Fitting a helical minibinder to a basic surface on VapC9

A surface rich in lysine and arginine poses an awkward problem for a binder. Its charged groups are flexible and already well solvated, so each new contact must repay the cost of displacing water and restraining a side chain. The site considered here, on an archaeal VapC9 PIN-like domain-containing protein, mixed such groups with histidines and a few aliphatic residues.

The target sequence, possibly one domain of the protein, was: MQEILVDACGWAALIEGRINLDHGMQSVVGPFQLILLDTVEAELVKLEEKNRSNLLLDLLRQKAQIMEAKEGHGKHTDDQLFVIAKEKDIPVLTIDKELKKRLHHAGCSVIEVLGGKRLRLIE

The starting minibinder, 69 residues long, was: MTERERRILEILYEIDDEADDRLEALFEREDRGGEDPARVERMIEAVIAFQEFIHALIRAVARAARARQ

Structure prediction before any mutation:
């Protein structure tokens, strides 16, 4: 079972692209378990309100294992995701170019949304 | 990490960035229509395959650098 850290922009892109979570994610990583940081969940709530969009957060909460961000992982969610991904050696679902480069340089994998409609694993 | 390895990685990431830009432009051409869709899809697949090769090179350089530390 492949654990996957969820970044807010990655989840938003997946939903906006109407990608079937189970089918799409299983095609790139096989059986999987989403991990949702409390700080990322808070970002998604704000993003949904700000953009008046439905990001299917109930589905995310149902599918994901909730994790609290630890003190010392930094205040910014990108830093928290980076540290946890590196510690646990797990991929991050994101479309943030700077976070992608940080992760890949550190030897961590990334799952991204290409062209707003397909998933790609970058190892 | 050696200075040569650092420069190689910088170049590889720059190449990957350029490939990302081209890929995004190709997806936009696909969405606009007006071109042979099979041809546009083949170009998209070629850029994706090229990026997979670049990603593999990055991994190889980084792995070699770690093994020497």
């Amino acid at each position: 079972m492949q654990e996957i850290l969820v970044d807010a922009c990655g989840w938003a892109a997946l939903i906006e692209g109407r990608i079937n979570l189970d089918h799409g994610m299983q095609s790139v990583v096989g059986p999987f378990q989403l991990i949702l940081l409390d700080t990322v969940e808070a970002e998604l709530v704000k993003l949904e309100e700000k953009n008046r969009s439905n990001l299917l957060l109930d589905l995310l909460r149902q599918k994901a294992q909730i994790m609290e961000a630890k003190e010392g992982h930094g205040k910014h969610t990108d830093d928290q995701l980076f540290v946890i991904a590196k510690e646990k050696d797990i991929p991050v679902l994101t479309i943030d170019k700077e976070l992608k480069k940080r992760l890949h340089h550190a030897g961590c994998s990334v799952i991204e949304v290409l062209g707003g409609k397909r998933l790609r694993l970058i190892e | 990490m050696t200075e040569r390895e650092r420069r190689i990685l910088e170049i590889l990431y720059e190449i990957d960035d350029e490939a990302d830009d081209r890929l995004e432009a190709l997806f936009e051409r696909e969405d606009r229509g007006g071109e042979d869709p099979a041809r546009v899809e083949r170009m998209i697949e070629a850029v994706i395959a090229f990026q997979e090769f670049i990603h593999a090179l990055i991994r190889a350089v980084a792995r070699a650098a770690r093994a020497r530390q």

All structures were computed, so every effect on binding is a prediction rather than a measurement.

The binder met the target with two helices. On the first, Tyr13 hydrogen-bonded to the target's His104 and His105, acidic residues paired with basic ones, and Leu23 and Phe27 lay against the target's Leu114. The second helix reached from the target's Arg118 to its Ile122 and Glu123. Each new design was made from the best so far, called the working design.

The first design carried Y13W and was predicted to bind more tightly. Tyrosine had hydrogen-bonded to the target's His104 and the backbone of His105. Tryptophan rested against Lys100, Lys101, His104 and His105 on that target helix and hydrogen-bonded to His105. The broad indole probably suited the histidine rings and the hydrocarbon stems of the lysines. Nearby, the binder's Asp16 gained a salt bridge to target Lys100, and its Asp17 switched from target Lys101 to Lys97. This became the working design.

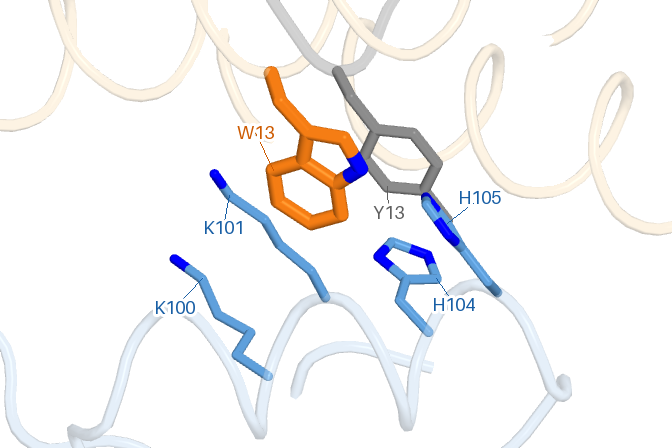
The Y13W swap, with the old side chain in gray, the new one in orange, and target Lys100, Lys101, His104 and His105 in blue. Each close-up shows one of several predicted models, with close polar atoms joined by dashes; the description keeps to bonds found in a majority of the models.

D16P, a turn farther along the first helix, was predicted to diminish binding greatly. The aspartate's salt bridge to target Lys100 disappeared, and proline made no lasting contact in its place. Proline also lacks the amide hydrogen that a helix needs, so the damage may have extended to the backbone. Asp16 stayed.

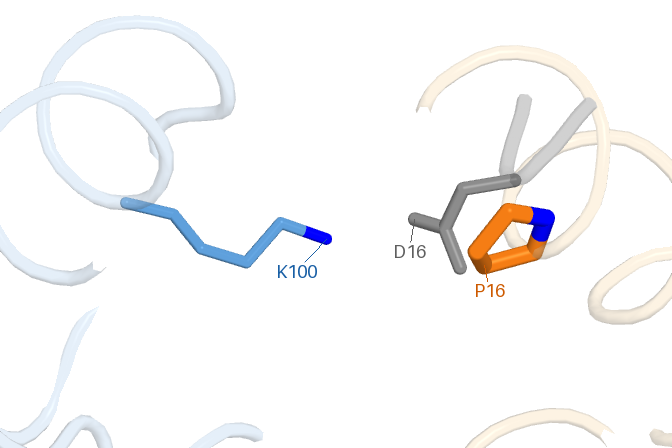
The D16P swap beside target Lys100.

In the second helix, E41K was expected to leave binding about the same. Glutamate had paired with the target's Arg118, whereas lysine found no stable partner. Since even reversing the charge mattered so little, that salt bridge probably contributed little net energy. The swap was not adopted.

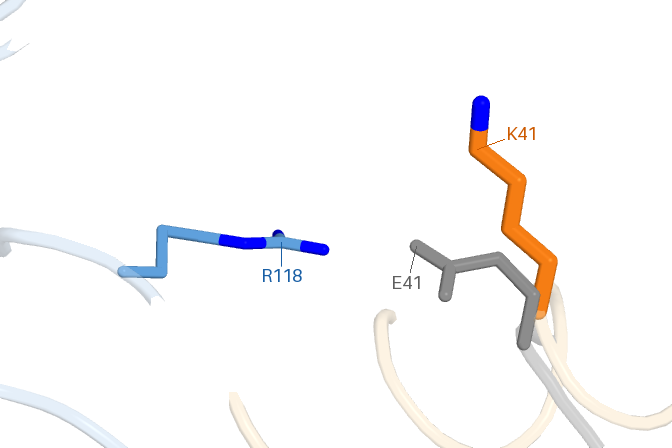
The E41K swap beside target Arg118.

The design with D31Y, in the first helix, was predicted to bind about as tightly as the working design. Aspartate had formed a salt bridge with the target's Lys117, and tyrosine did not settle against the target. Water may have compensated for the lost pairing, as it often does for exposed charges. Asp31 was retained.

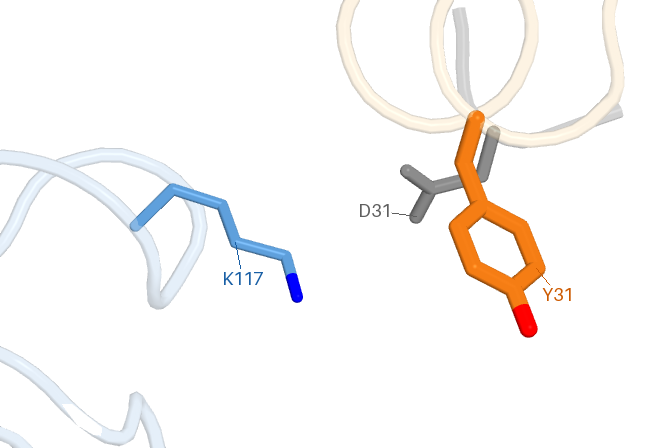
The D31Y swap beside target Lys117.

The second-helix pair I48E/I58G was expected to hurt binding badly. The binder's Ile48 had lain against target Leu114, and glutamate paired with target Arg118 instead. Its Ile58 had only grazed the target's His104 and His105, and glycine kept just a faint contact with His104. The binder's Trp13 also lost its hold on target His105. Lost nonpolar contact and a helix loosened by glycine were both plausible causes, but the swaps were not tested separately. Neither was kept.

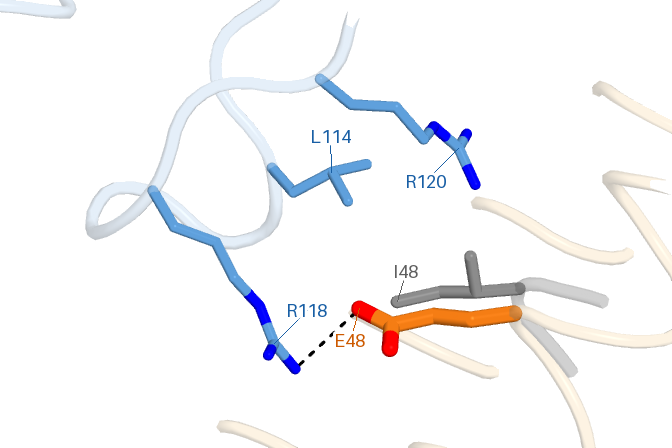
The I48E swap with target Leu114, Arg118 and Arg120.

With D20F in the first helix, the binder was predicted to bind more weakly. In the working design, aspartate sat at the fringe of the target's Lys97, Lys100 and Arg120. Phenylalanine merely brushed target Leu114 and Arg120, so the swap seemed to remove a negative charge from a positive neighborhood without burying the ring in return. It was set aside.

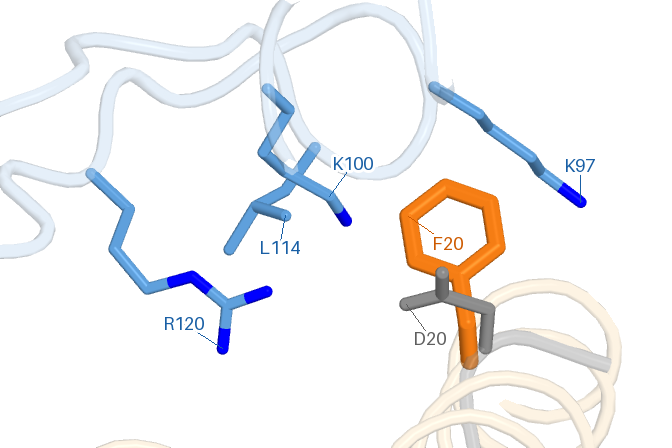
The D20F swap among target Lys97, Lys100, Leu114 and Arg120.

F27D was predicted to diminish binding sharply. From the first helix, phenylalanine had covered the target's Leu114, Gly115, Lys117 and Arg118, where the chain turns between strands. Aspartate formed salt bridges to both basic residues but gave up Leu114 and Gly115, while the binder's Glu41 lost its own bridge to target Arg118. Matching the charges was apparently no substitute for covering this surface with a ring, and Phe27 remained.

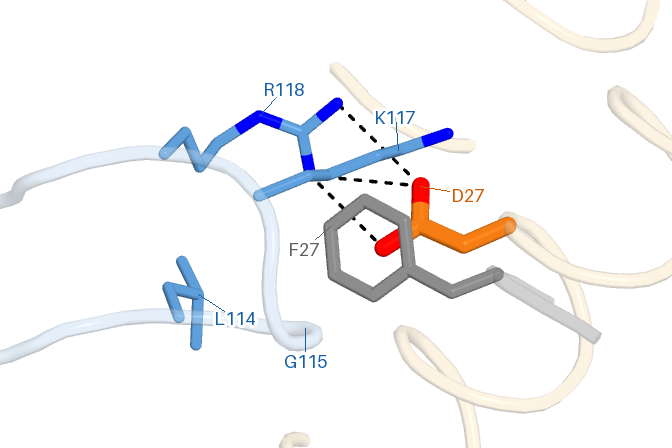
The F27D swap with target Leu114, Gly115, Lys117 and Arg118.

A62P, late in the second helix, was expected to hurt binding. Alanine had fitted against the target's His105, a contact that proline did not maintain. The binder's Arg66 also lost its hydrogen bond to that histidine's backbone, consistent with proline distorting this end of the helix. The working design kept its alanine.

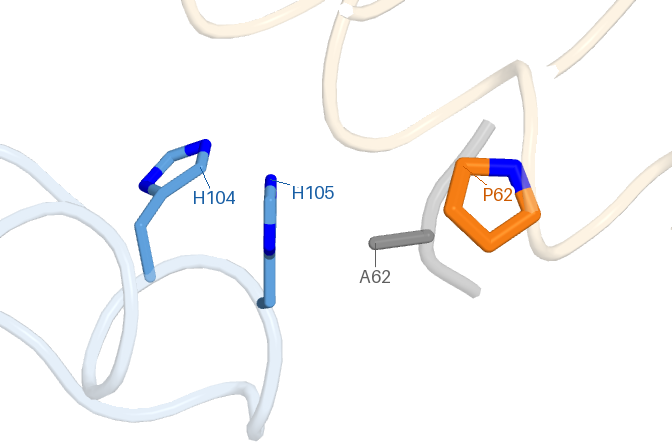
The A62P swap beside target His104 and His105.

The design carrying W13Q was predicted to bind more weakly. Where tryptophan had spread across the target's helical lysines and histidines, glutamine only skimmed Lys101 and His104 and lost the hydrogen bond to His105. A flexible amide probably could not supply the reach and flat surface of the indole. Trp13 was kept.

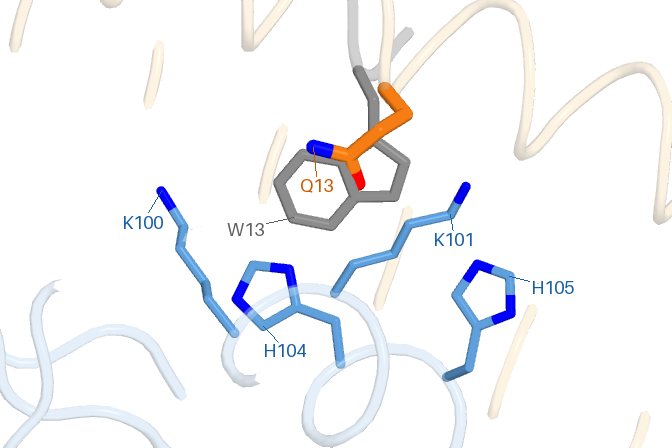
The W13Q swap with target Lys100, Lys101, His104 and His105.

D16E was predicted to boost binding. Aspartate had paired with the target's Lys100 alone, while glutamate, longer by one methylene, reached both Lys100 and Arg120. The added reach appeared to outweigh a close approach to the target's negatively charged Glu112. Contacts also shifted on the second helix, where the binder's Arg59 gained a hydrogen bond to the backbone of target His104. The working design now carried Y13W/D16E.

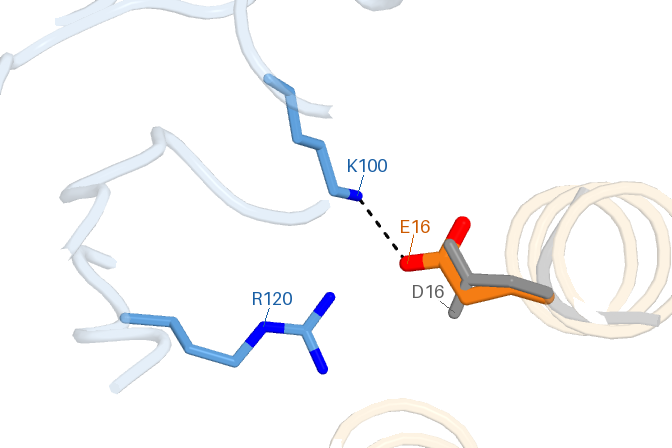
The D16E swap with target Lys100 and Arg120.

L23M, in the first helix, was expected to hurt binding. Leucine and methionine both rested on the target's Leu114, so the contacts did not explain the difference. Leu23 stayed in place.

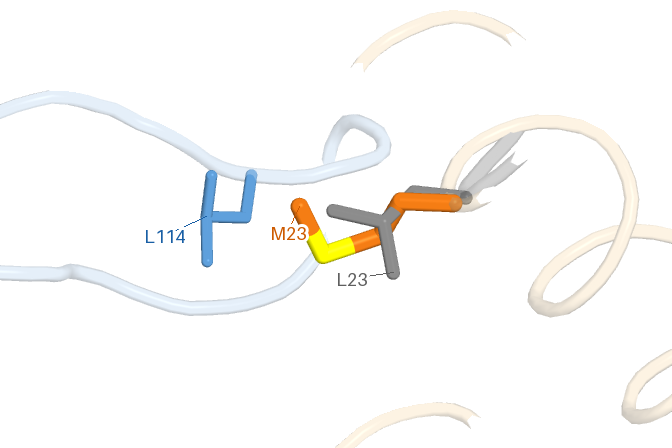
The L23M swap beside target Leu114.

With R59F in the second helix, the design was predicted to bind far more weakly. Arginine had hydrogen-bonded to the target's His104 side chain and to the backbone at His104, Gly107 and Glu123. Phenylalanine touched those same residues and target Ile122, but could donate no such bonds. This suggested that the backbone here needed a polar partner more than a nonpolar cover. Arg59 was retained.

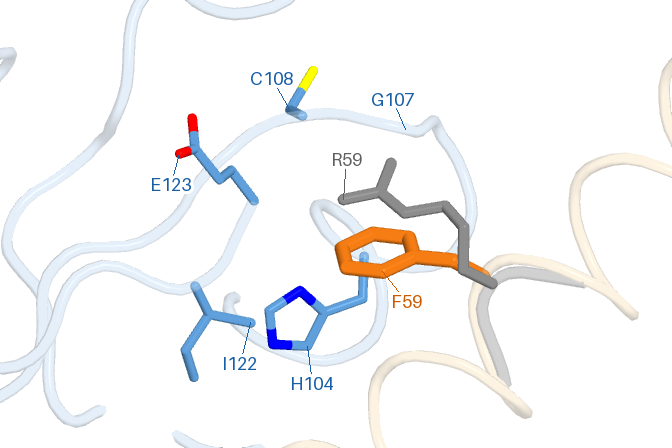
The R59F swap among target His104, Gly107, Cys108, Ile122 and Glu123.

D20W/Q51N, one swap in each helix, was predicted to diminish binding severely. The binder's Asp20 had lain loosely near target Lys97, Lys100, Leu114 and Arg120, and its Gln51 had hydrogen-bonded to that arginine. The new design could not be placed reliably on the target, leaving its contacts and the share of each swap unknown. Both were dropped.

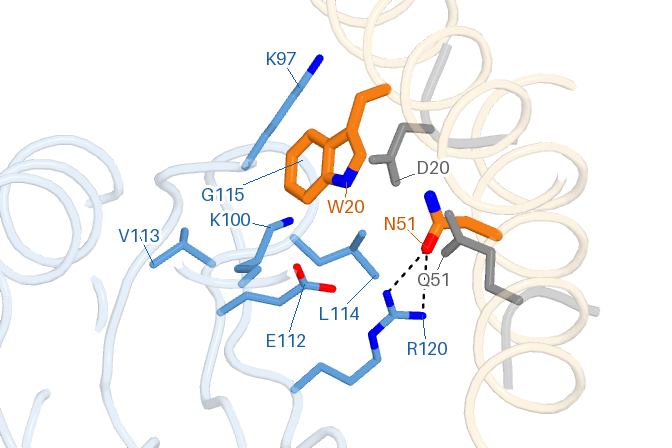
The D20W/Q51N swaps with target residues including Lys97, Lys100, Leu114 and Arg120.

I44A, in the second helix, was expected to hurt binding greatly. Isoleucine had made only glancing contact with target Arg118, and alanine made none that lasted, which hardly explained so large an effect. However, the binder's Phe27 also slipped off target Leu114, and its Arg59 lost hydrogen bonds to target His104. Ile44 may therefore have supported the packing that positioned other binder side chains. It was kept.

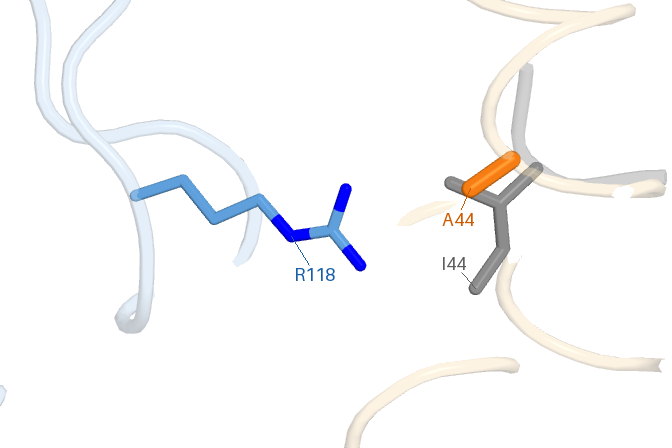
The I44A swap beside target Arg118.

The W13N/Q51M design was predicted to bind much more weakly. It removed both the indole that covered the target helix and the amide that hydrogen-bonded to target Arg120, and no trustworthy arrangement of the complex emerged. The earlier W13Q result made the loss of tryptophan a likely contributor, although this pair could not establish that. The working design was unchanged.

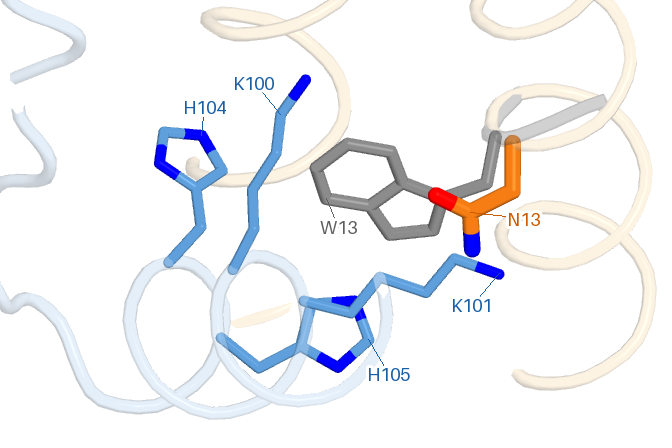
The W13N swap, laid onto the earlier design's pose, with target Lys100, Lys101, His104 and His105.

I44D was predicted to diminish binding steeply. Like isoleucine, aspartate only brushed the target's Arg118, and it formed no salt bridge. The binder's Glu41 lost its bridge to that arginine, and its Arg59 again lost hydrogen bonds to target His104. Together with I44A, this pointed to a structural need for nonpolar bulk at this position. The swap was discarded.

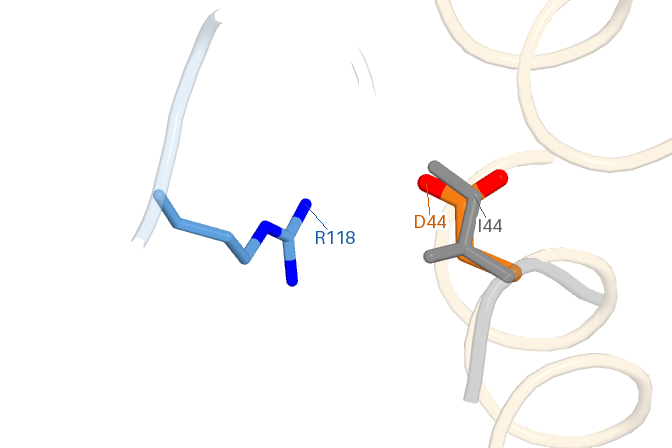
The I44D swap beside target Arg118.

Q51M/H55F, on adjacent turns of the second helix, was expected to help binding. Methionine gave up glutamine's hydrogen bond to target Arg120 and lightly touched Leu114. The binder's His55 had contacted target Ile122 and made a backbone hydrogen bond with His104, whereas phenylalanine lay across the target's His104, Glu112, Leu114 and Ile122. Broader nonpolar coverage plausibly outweighed the lost polar contacts, including the bridge from binder Glu16 to target Lys100, though neither swap could be credited alone. Both entered the working design.

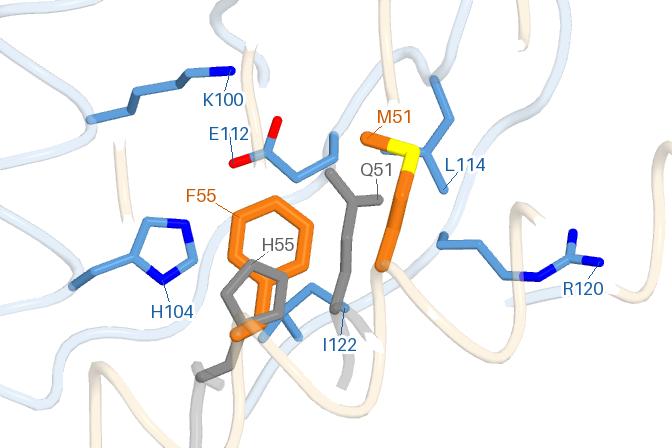
The Q51M/H55F swaps with target residues including His104, Glu112, Leu114, Arg120 and Ile122.

The best design overall thus carried Y13W/D16E/Q51M/H55F. It was predicted to bind far more tightly than the starting binder, and its interface was modeled with confidence.

Its sequence was: MTERERRILEILWEIEDEADDRLEALFEREDRGGEDPARVERMIEAVIAFMEFIFALIRAVARAARARQ

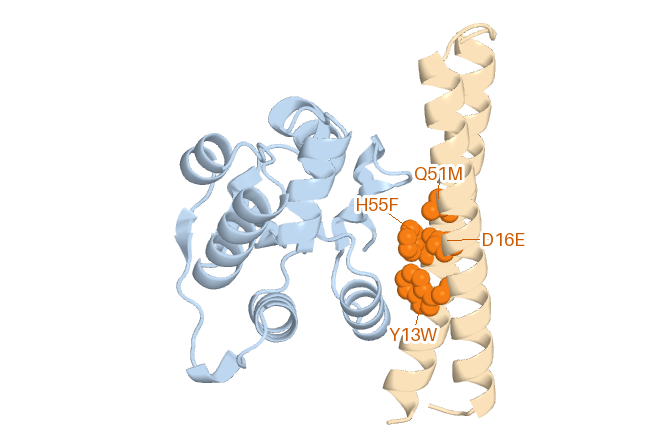
The whole final complex, with the target in pale blue, the binder in pale orange and the Y13W/D16E/Q51M/H55F side chains as orange spheres.

For all this target's positive charge, the predictions favored an interface built largely on aromatic and aliphatic side chains. They favored tryptophan at binder position 13 against the target's Lys101, His104 and His105, phenylalanine at 27 over the turn at target Gly115, and phenylalanine at 55, accompanied by methionine at 51, across target Leu114 and Ile122. The binder's Leu23 and Ile48 completed the cover of target Leu114, and its Ile44 seemed to give support from behind.

Among polar binder residues, the predictions favored arginine at 59 for hydrogen bonds to the target backbone, aspartate over an aromatic ring at 20, and glutamate over aspartate at 16, although that glutamate's salt bridges did not persist in the final model. The acids at 31 and 41 each appeared dispensable. The changes to avoid were proline within the helices, smaller side chains at 13 or 44, a nonpolar ring at 59, and giving up broad nonpolar contact for an extra salt bridge.